# An antibody Fv against MLP328

The target was MLP-like protein 328 (MLP328) from Arabidopsis thaliana.

Target sequence: MATSGTYVTEVPLKGSAEKHYKRWRSENHLFPDAIGHHIQGVTIHDGEWDSHGAIKIWNYTCDGKPEVFKERREIDDENMAVTFRGLEGHVMEQLKVYDVIFQFIQKSPDDIICKITMIWEKQNDDMPEPSNYMKFVKSLAADMDDHVLKA

Starting Fv, numbered sequentially along each chain: VH: EVQLVQSGAEVKKPGSSVKVSCKASGGTFSSYAIGWVRQAPGQGLEWMGGIIPIFGTADYAQKFQGRVTITADESTTTAYMELSGLTSDDTAVYYCAREGDYWFGMDVWGQGTTVTVSS VL: EIVLTQSPDFQSVTPKEKVTITCRASQSIGSSLHWYQQKPDQPPKLLIKYASQSFSGVPSRFSGSGSGTDFTLTINGLEAEDAGTYYCHQSSSLPYTFGPGTKVDIK

Backbone model:
């Protein structure tokens, strides 16, 4: 069983890669209205909504359980990618490394993909691999699609 | 359902400290912020600070930085607020409050703890 | 720190009339603005969360609107039991802050 690893998946989305990227990069305050069954709240701990290096706190429901997560984000505008680096939260009780990269890639005028890369390391060998968190973040990207299209 | 029960009223002398407890029952203690809000007689609500128990660290309003310590004990589902260097301006009702299950907002409030600082 | 201001400080209102209370934030807070009612000698009570969402059990005469920096609480048809002080509260960024309050009395 692997104690660390990298998961990669692609989520097909519609519309503009730039609009999807802006949502994840700069507009996290819209998440509770858009996908409130997943994300109940986002709070700036440090920085601004659109700042590289900002620290934000997420309140969310994963597998029917309310959880909280603190992350520091890194912004890569050249590649339309945002990285959420795990600092604290329920996921950090299972993992000592948890970094999630959302990259938005335009495939055709109306079709994009969100490439999700999750870099992880278990707290110890007894912890499960974070497949439940990969499933969760995949669903966030998929369910946000309709809200970005309407914007 | 979720309830917050606070420790009883306190009378304190200037220069001393007070520690107020906030016992949570029902719900999931580790996931939600517990905030501390005070209200001096005839005055408005003033956010002092808060803690998310699983993080183990607190955030404070600038006015109280250095005088207030907020902690949480997951084993007893109890949050604490300790305010030091009391003056008569600290005479107030002190509330603990929890942010709600699905949306931000303080949906559950303790009954309040009156702290009187007499000279 | 995000500063919230409220207007007016005080209203004396005839029953069944409309009450309008505004809250203004010093910077954009999206929709992370909440309204509370406080009656004398009681803890505050959540009325409106996330700018416009009525909390469970709150009478339909209470409504909220706004986003960004300007927010409004409306009581459409004031009842005697609505006398009290109303506070706005932001949860967009730490530290959290409250508005100074608006007192509503019955004429």
């Amino acid at each position: 069983m692997a104690t660390s690893g990298t998961y990669v998946t692609e989520v097909p989305l519609k519309g503009s890669a730039e609009k999807h990227y802006k949502r994840w990069r700069s507009e996290n305050h819209l998440f509770p209205d858009a996908i409130g069954h997943h994300i109940q709240g986002v709070t700036i701990h440090d920085g601004e909504w659109d700042s590289h290096g900002a620290i934000k706190i997420w309140n969310y429901t994963c597998d029917g359980k309310p959880e909280v997560f603190k992350e520091r984000r890194e912004i890569d505008d050249e590649n339309m990618a945002v990285t959420f680096r795990g600092l604290e939260g329920h996921v950090m009780e299972q993992l000592k490394v948890y970094d999630v990269i959302f990259q938005f890639i335009q495939k055709s005028p109306d079709d994009i993909i969100c490439k999700i890369t999750m870099i992880w390391e278990k707290q110890n060998d007894d912890m499960p691999e974070p497949s439940n968190y990969m499933k969760f973040v995949k669903s966030l990207a998929a369910d946000m699609d309709d809200h970005v299209l309407k914007a | 359902e979720v309830q917050l029960v606070q420790s009883g009223a306190e009378v304190k002398k200037p220069g001393s400290s007070v520690k107020v407890s906030c016992k949570a029952s029902g719900g999931t203690f580790s996931s939600y912020a517990i905030g501390w809000v005070r209200q001096a007689p005839g005055q408005g609500l003033e956010w002092m600070g808060g803690i998310i128990p699983i993080f183990g660290t607190a955030d404070y309003a600038q006015k109280f930085q250095g005088r207030v310590t907020i902690t949480a004990d997951e084993s007893t589902t109890t949050a604490y607020m300790e305010l030091s260097g009391l003056t008569s301006d600290d005479t107030a009702v002190y509330y603990c409050a929890r942010e709600g299950d699905y949306w931000f907002g303080m949906d559950v409030w303790g009954q309040g703890t009156t702290v009187t600082v007499s000279s | 720190e995000i500063v919230l201001t409220q207007s007016p400080d005080f209203q004396s209102v005839t029953p069944k009339e409309k009450v309008t209370i505004t809250c203004r934030a010093s910077q954009s807070i999206g929709s992370s603005l909440h309204w509370y009612q406080q009656k004398p000698d009681q803890p505050p009570k959540l009325l409106i969360k996330y700018a416009s969402q009525s909390f469970s059990g709150v009478p339909s005469r209470f409504s909220g609107s706004g986003s960004g920096t300007d927010f409004t609480l409306t009581i459409n048809g004031l009842e005697a039991e609505d006398a009290g002080t109303y506070y706005c509260h932001q949860s967009s960024s730490l530290p959290y802050t409250f508005g100074p309050g608006t007192k509503v009395d019955i004429k």

All structures and binding outcomes here were predicted by computation, and none was measured.

## The heavy loops and the target's strands

Trial 1 changed heavy F to W at position 55 and F to Y at position 104, and the predicted interaction lost much of its strength against the starting design, the first incumbent. Heavy F55 had rested on target I57, V68, K70, E88 and G89, and heavy F104 on target T43 and N59. The variant could not be placed reliably, so no new contacts explained the loss.

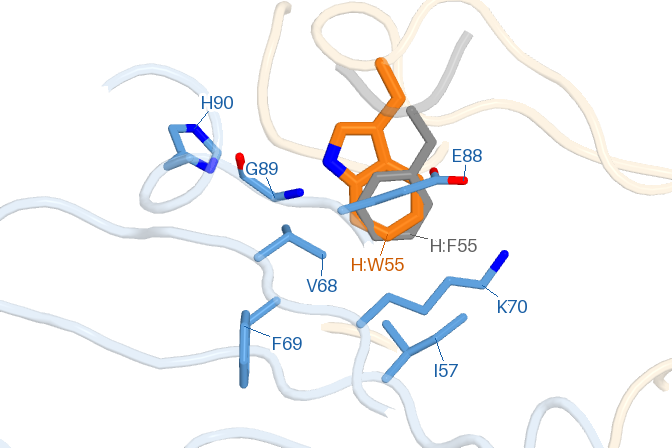
Heavy F to W at position 55, with the old side chain gray, the new orange, and target residues including I57, V68 and K70 blue. Dashes in these pictures mark polar contacts in a single prediction; some don't hold up in repeat predictions, and the text doesn't count them.

In trial 2, heavy D to Y at position 101 and F to Y at position 104 left the binder sticking about as tightly in the model. Heavy Y101 reached target P66, where aspartate had had no stable partner, while heavy Y104 traded target T43 and N59 for Q40.

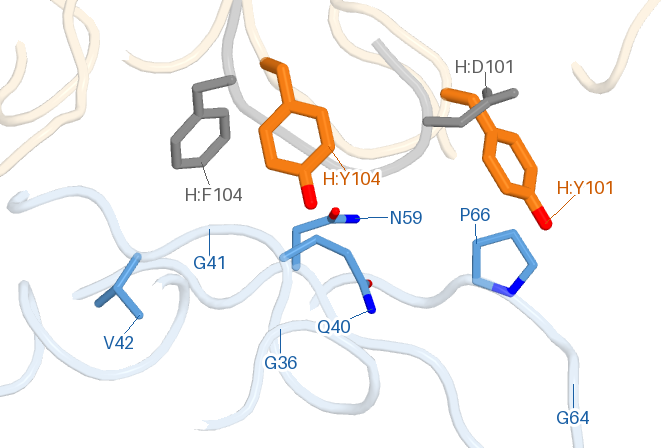
Heavy D to Y at position 101 and F to Y at position 104, near target Q40, N59 and P66.

Trial 3, heavy F to Y at position 104 with light Q to R at position 53, looked like a probable step backward in predicted binding. Heavy Y104 hydrogen-bonded to target T43 and N59, and light R53 turned a glancing contact with target D33 into a salt bridge. These apparent gains did not explain the result.

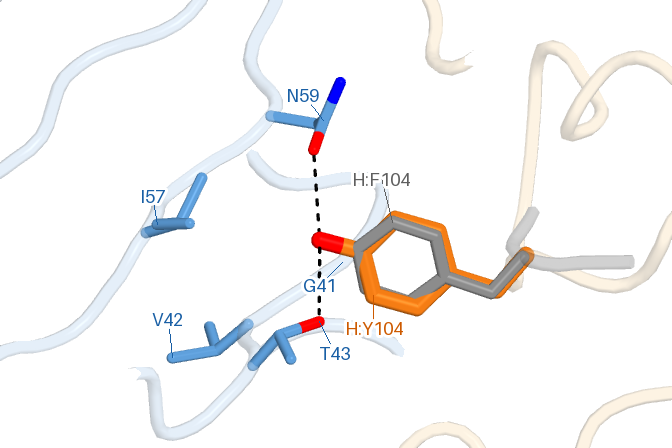
Heavy F to Y at position 104, near target T43 and N59.

Trial 4 paired heavy F to Y at position 104 with light S to R at position 92, and the computed interaction weakened sharply. Light S92 had made a backbone-to-backbone hydrogen bond with target I44. Arginine may have crowded that close pairing, but the variant gave no dependable structure.

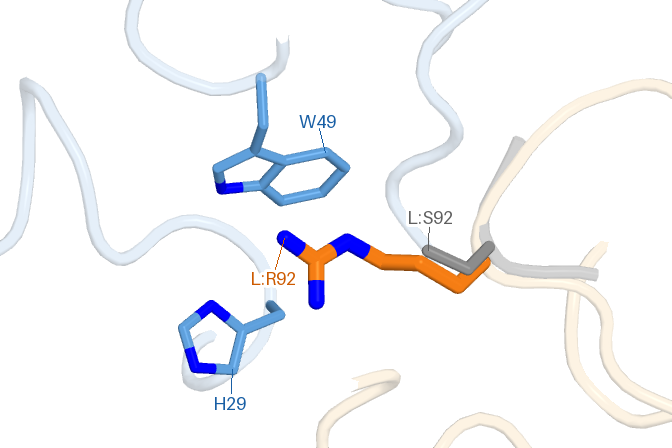
Light S to R at position 92, near target H29 and W49.

In trial 5, heavy Y to W at position 102, W to R at position 103 and F to Y at position 104 left the predicted grip about unchanged. Heavy position 102 stayed against target Q40, heavy R103 lost the tryptophan's faint contacts, and heavy Y104 bonded to the backbone of target Q40 and G41.

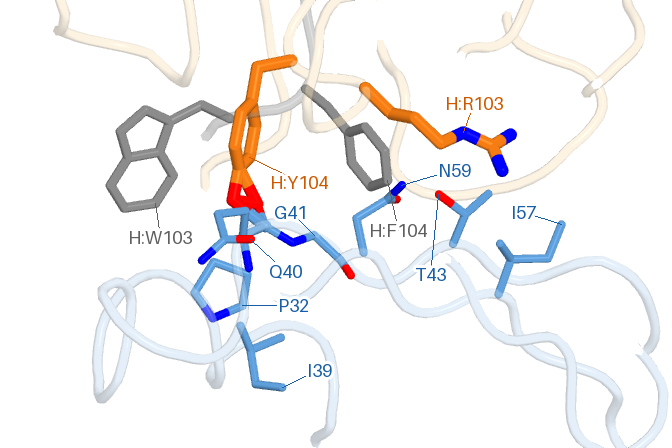
Heavy W to R at position 103 and F to Y at position 104, near target Q40 and G41.

Trial 6, heavy F to Y at position 104 and G to A at position 105, looked like a slight improvement in the model and became the incumbent. Heavy Y104 lay against target G41 and N59 and hydrogen-bonded to the latter, as a phenylalanine side chain could not. Heavy A105, like the glycine, had no lasting target contact, though it may have shaped the loop.

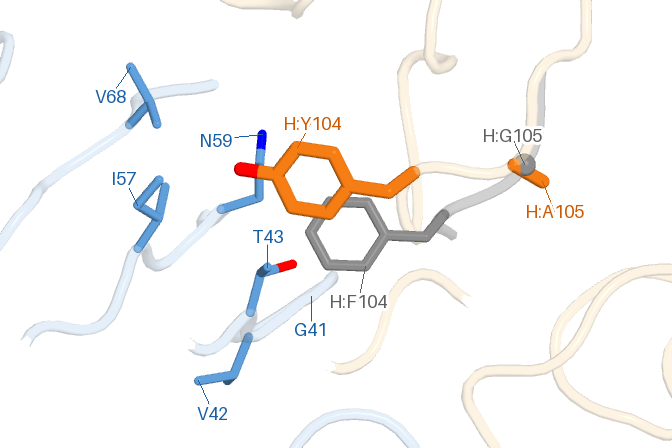
Heavy F to Y at position 104 and G to A at position 105, near target G41 and N59.

## Around target I57 and H29

Trial 7 changed heavy A to G at position 105 and light L to Y at position 94, and the predicted interaction kept roughly the incumbent's strength. Light Y94 preserved the leucine's contacts with target T43, I44 and H45 and added I57, without evident benefit. Heavy position 105 remained unengaged.

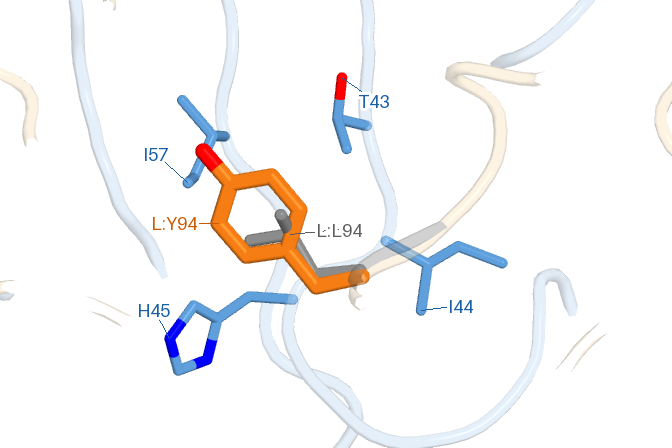
Light L to Y at position 94, near target T43, I44, H45 and I57.

In trial 8, heavy G to W at position 50, heavy A to G at position 105 and light S to Y at position 32 made the modelled binder stick more tightly, and all were carried forward. Two previously idle positions now reached the target: heavy W50 met the hydrophobic target I57, while light Y32 lay against target H29 and bonded to the backbone of H29 and V42. The larger rings plausibly filled empty space, although heavy Y104 lost its packing against target N59.

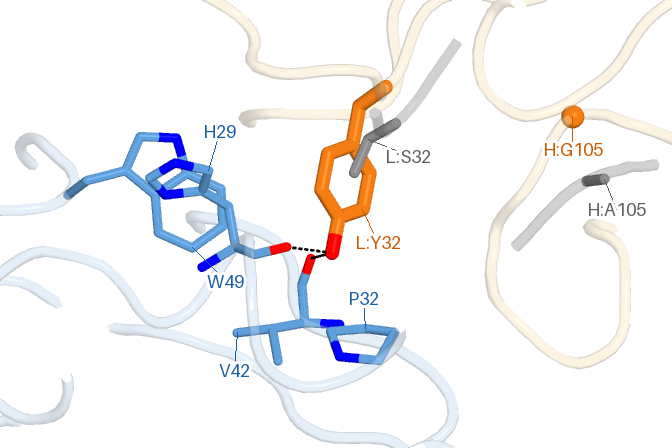
Light S to Y at position 32 and heavy A to G at position 105, with target H29 and V42.

Trial 9, heavy W to G at position 50, heavy F to Y at position 55 and light Y to S at position 32, looked like a long step backward in predicted binding. No trustworthy complex emerged. The edits removed both new rings and added a hydroxyl to the closely surrounded heavy F55, so the blame could not be divided.

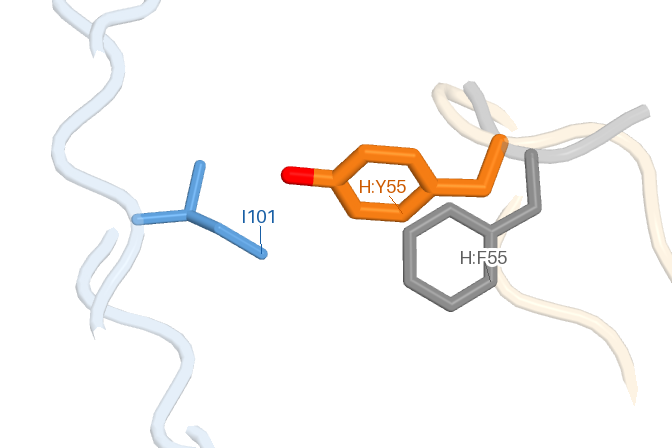
Heavy F to Y at position 55, with the old binder overlaid on the new pose, near target I101.

## Charged residues around the interface

Trial 10 combined heavy S to R at position 30, heavy G to S at position 35 and light S to R at position 93. The computed interaction gained strength, giving a new incumbent. Heavy S30 had only grazed target H90, whereas the arginine formed a salt bridge with target E93. Light R93 kept the serine's contact with target I44, added hydrogen bonds to target T43 and G47, and paired with target E48. Matching these acidic residues probably helped, while heavy S35 found no steady partner on the target.

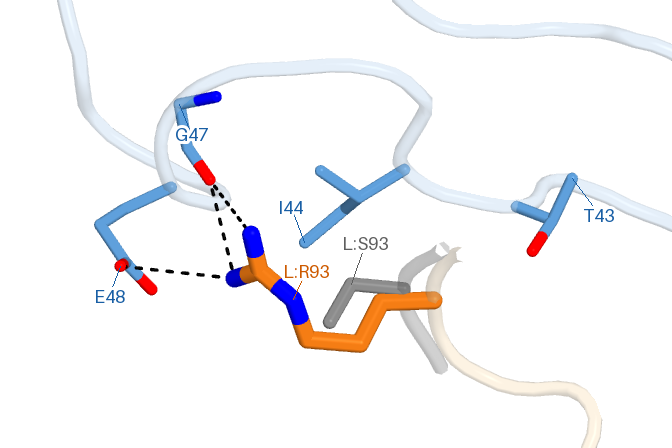
Light S to R at position 93, near target T43, I44, G47 and E48.

In trial 11, heavy S to G at position 35 and E to F at position 99 left the binder predicted to hold much as before. Neither position engaged the target consistently, before or after.

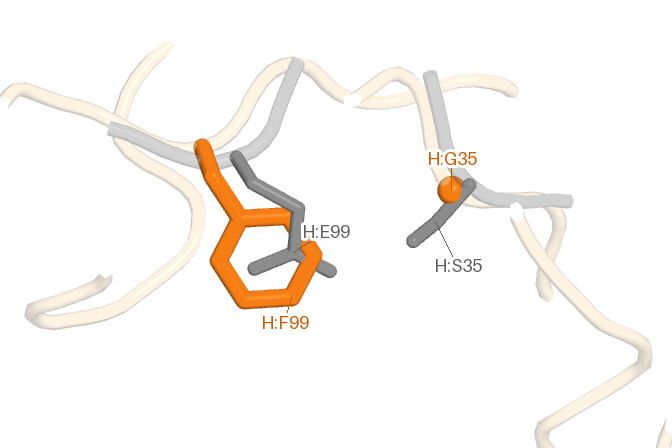
Heavy S to G at position 35 and E to F at position 99, with no target residue close enough to draw.

Trial 12, heavy D to S at position 101, looked like an even trade in the model. A bond from this residue's backbone to target N59 gave way to marginal contact with Q40 and N59. Heavy W103 gained a hydrogen bond to target N59, perhaps compensating.

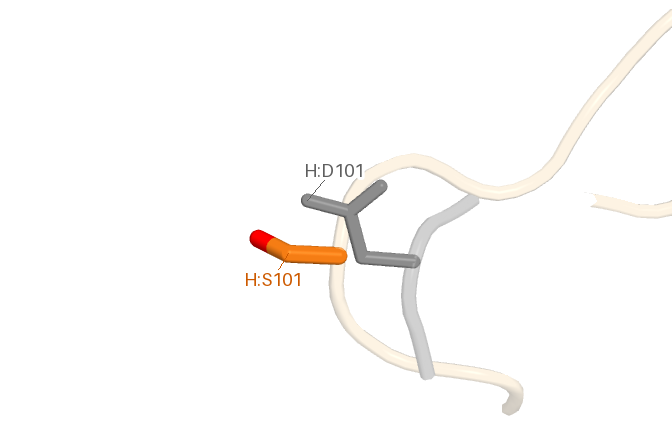
Heavy D to S at position 101, with no target residue within drawing range.

## CDR-L1, CDR-H3 and the surface around target P32

Trial 13 changed light G to Y at position 30, and the predicted interaction grew stronger than the incumbent's, so the edit was kept. Glycine had made no stable contact, whereas tyrosine settled against target H29 and W49. This lone edit earned the credit, probably because its ring suited those aromatic neighbours.

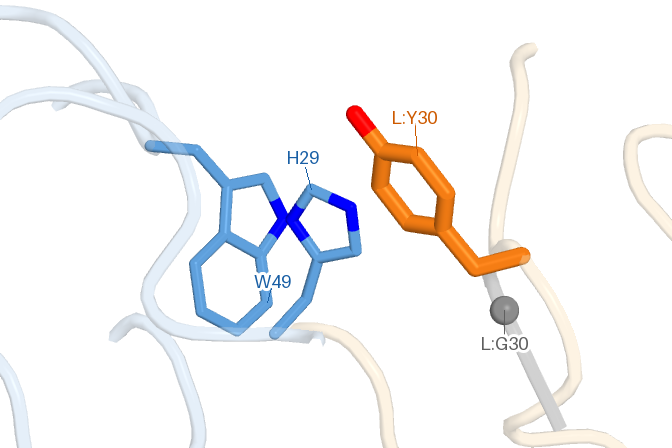
Light G to Y at position 30, near target H29 and W49.

In trial 14, heavy D to P at position 101, W to R at position 103 and Y to W at position 104 left the expected grip about the same. Heavy W103 had by then lain across target G41, I57, N59 and V68. The arginine retained part of that packing and hydrogen-bonded to target T43, N59 and the I57 backbone, which may have offset the lost ring. Heavy P101 and W104 only brushed the target.

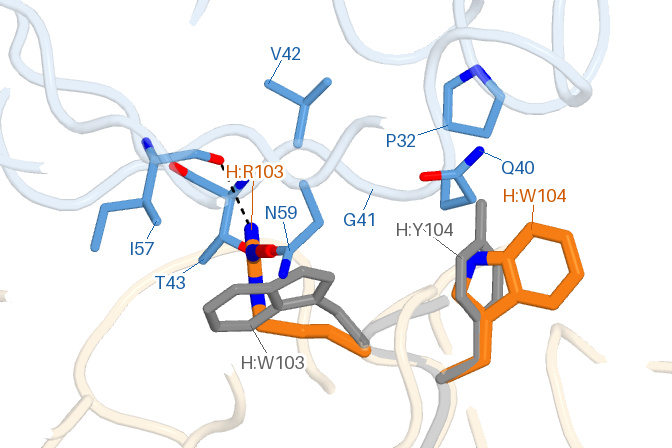
Heavy W to R at position 103 and Y to W at position 104, near target P32, T43, I57 and N59.

Trial 15, heavy S to T at position 31 and Y to W at position 104, looked like an improvement in predicted binding and became the incumbent. Heavy T31 lost the serine's hydrogen bond to target H90. Heavy position 104 moved from target Q40 to P32, and heavy Y102 also gained P32, plus a bond to the target G36 backbone. Aromatic rings pack well against proline, a plausible reason, although neither edit was tested alone.

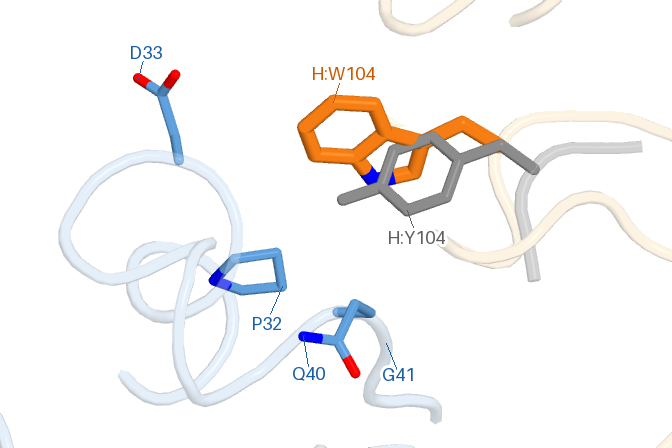
Heavy Y to W at position 104, near target P32 and Q40.

Trial 16 changed heavy Y to T at position 102, and the modelled interaction roughly held its strength. The smaller residue gave up target P32 and G36 and only skimmed Q40. Gains elsewhere, including a bond from heavy T31 to target H90, may have balanced this.

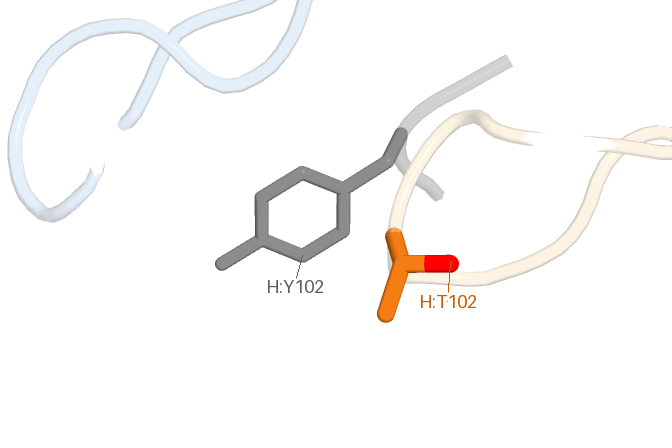
Heavy Y to T at position 102, with the old binder overlaid on the new pose and no target residue near enough to draw.

Trial 17, heavy W to R at position 103, looked like a step backward in the model. The tryptophan had spread across target G41, V42, T43, I57, W58 and N59, while the arginine scarcely reached Q40. The same edit had been tolerated in combinations where the ring had contributed little or the arginine found hydrogen bonds. Here it apparently removed broad packing without replacing it.

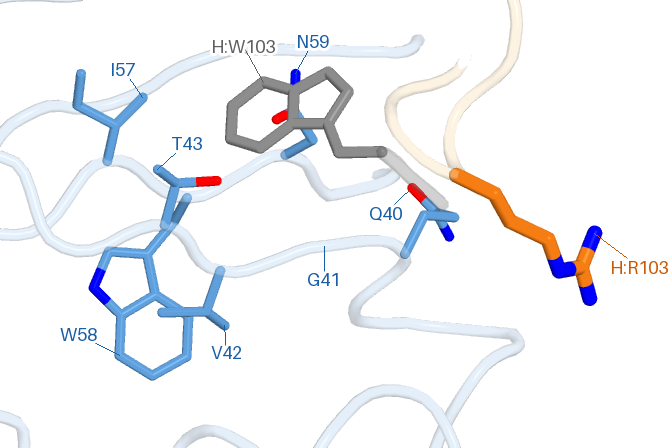
Heavy W to R at position 103, near target Q40, T43, I57 and N59.

## The whole interface

The best design came from trial 15 and was predicted to bind far better than the start. It carried heavy R30, T31, S35, W50 and W104, with light Y30, Y32 and R93.

Final Fv: VH: EVQLVQSGAEVKKPGSSVKVSCKASGGTFRTYAISWVRQAPGQGLEWMGWIIPIFGTADYAQKFQGRVTITADESTTTAYMELSGLTSDDTAVYYCAREGDYWWGMDVWGQGTTVTVSS VL: EIVLTQSPDFQSVTPKEKVTITCRASQSIYSYLHWYQQKPDQPPKLLIKYASQSFSGVPSRFSGSGSGTDFTLTINGLEAEDAGTYYCHQSSRLPYTFGPGTKVDIK

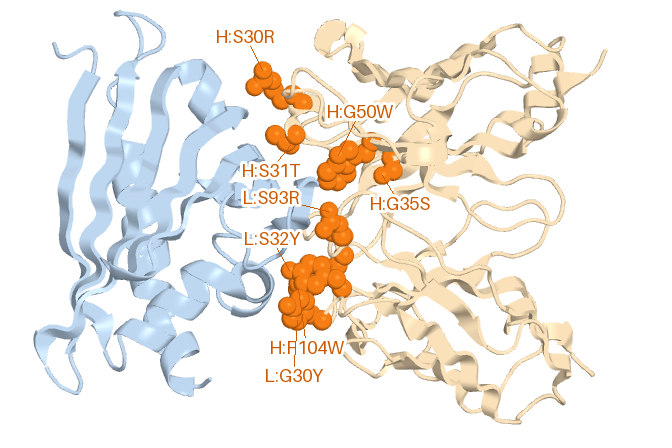
The final complex, with the target pale blue, the binder pale orange and side chains that differ from the start as orange spheres.

The predictions favored aromatic rings over the target's strands, chiefly heavy F55 and W103, supported by heavy W50. Alongside them, light residues 91 to 94 held target T43 and I44 through backbone hydrogen bonds. The better designs added tyrosines at light 30 and 32 against target H29, tryptophan at heavy 104 against target P32, and arginines at heavy 30 and light 93 opposite target E93 and E48. Of these additions, only light Y30 was tested in isolation. Heavy positions 101 and 102 tolerated smaller side chains.

The predictions argued against replacing a well-packed heavy W103 with arginine. They also counselled against enlarging heavy F55 or placing arginine at light 92, although those losses came with other edits. An extra salt bridge was no guarantee, since the variant pairing light R53 with target D33 was computed to be probably weaker.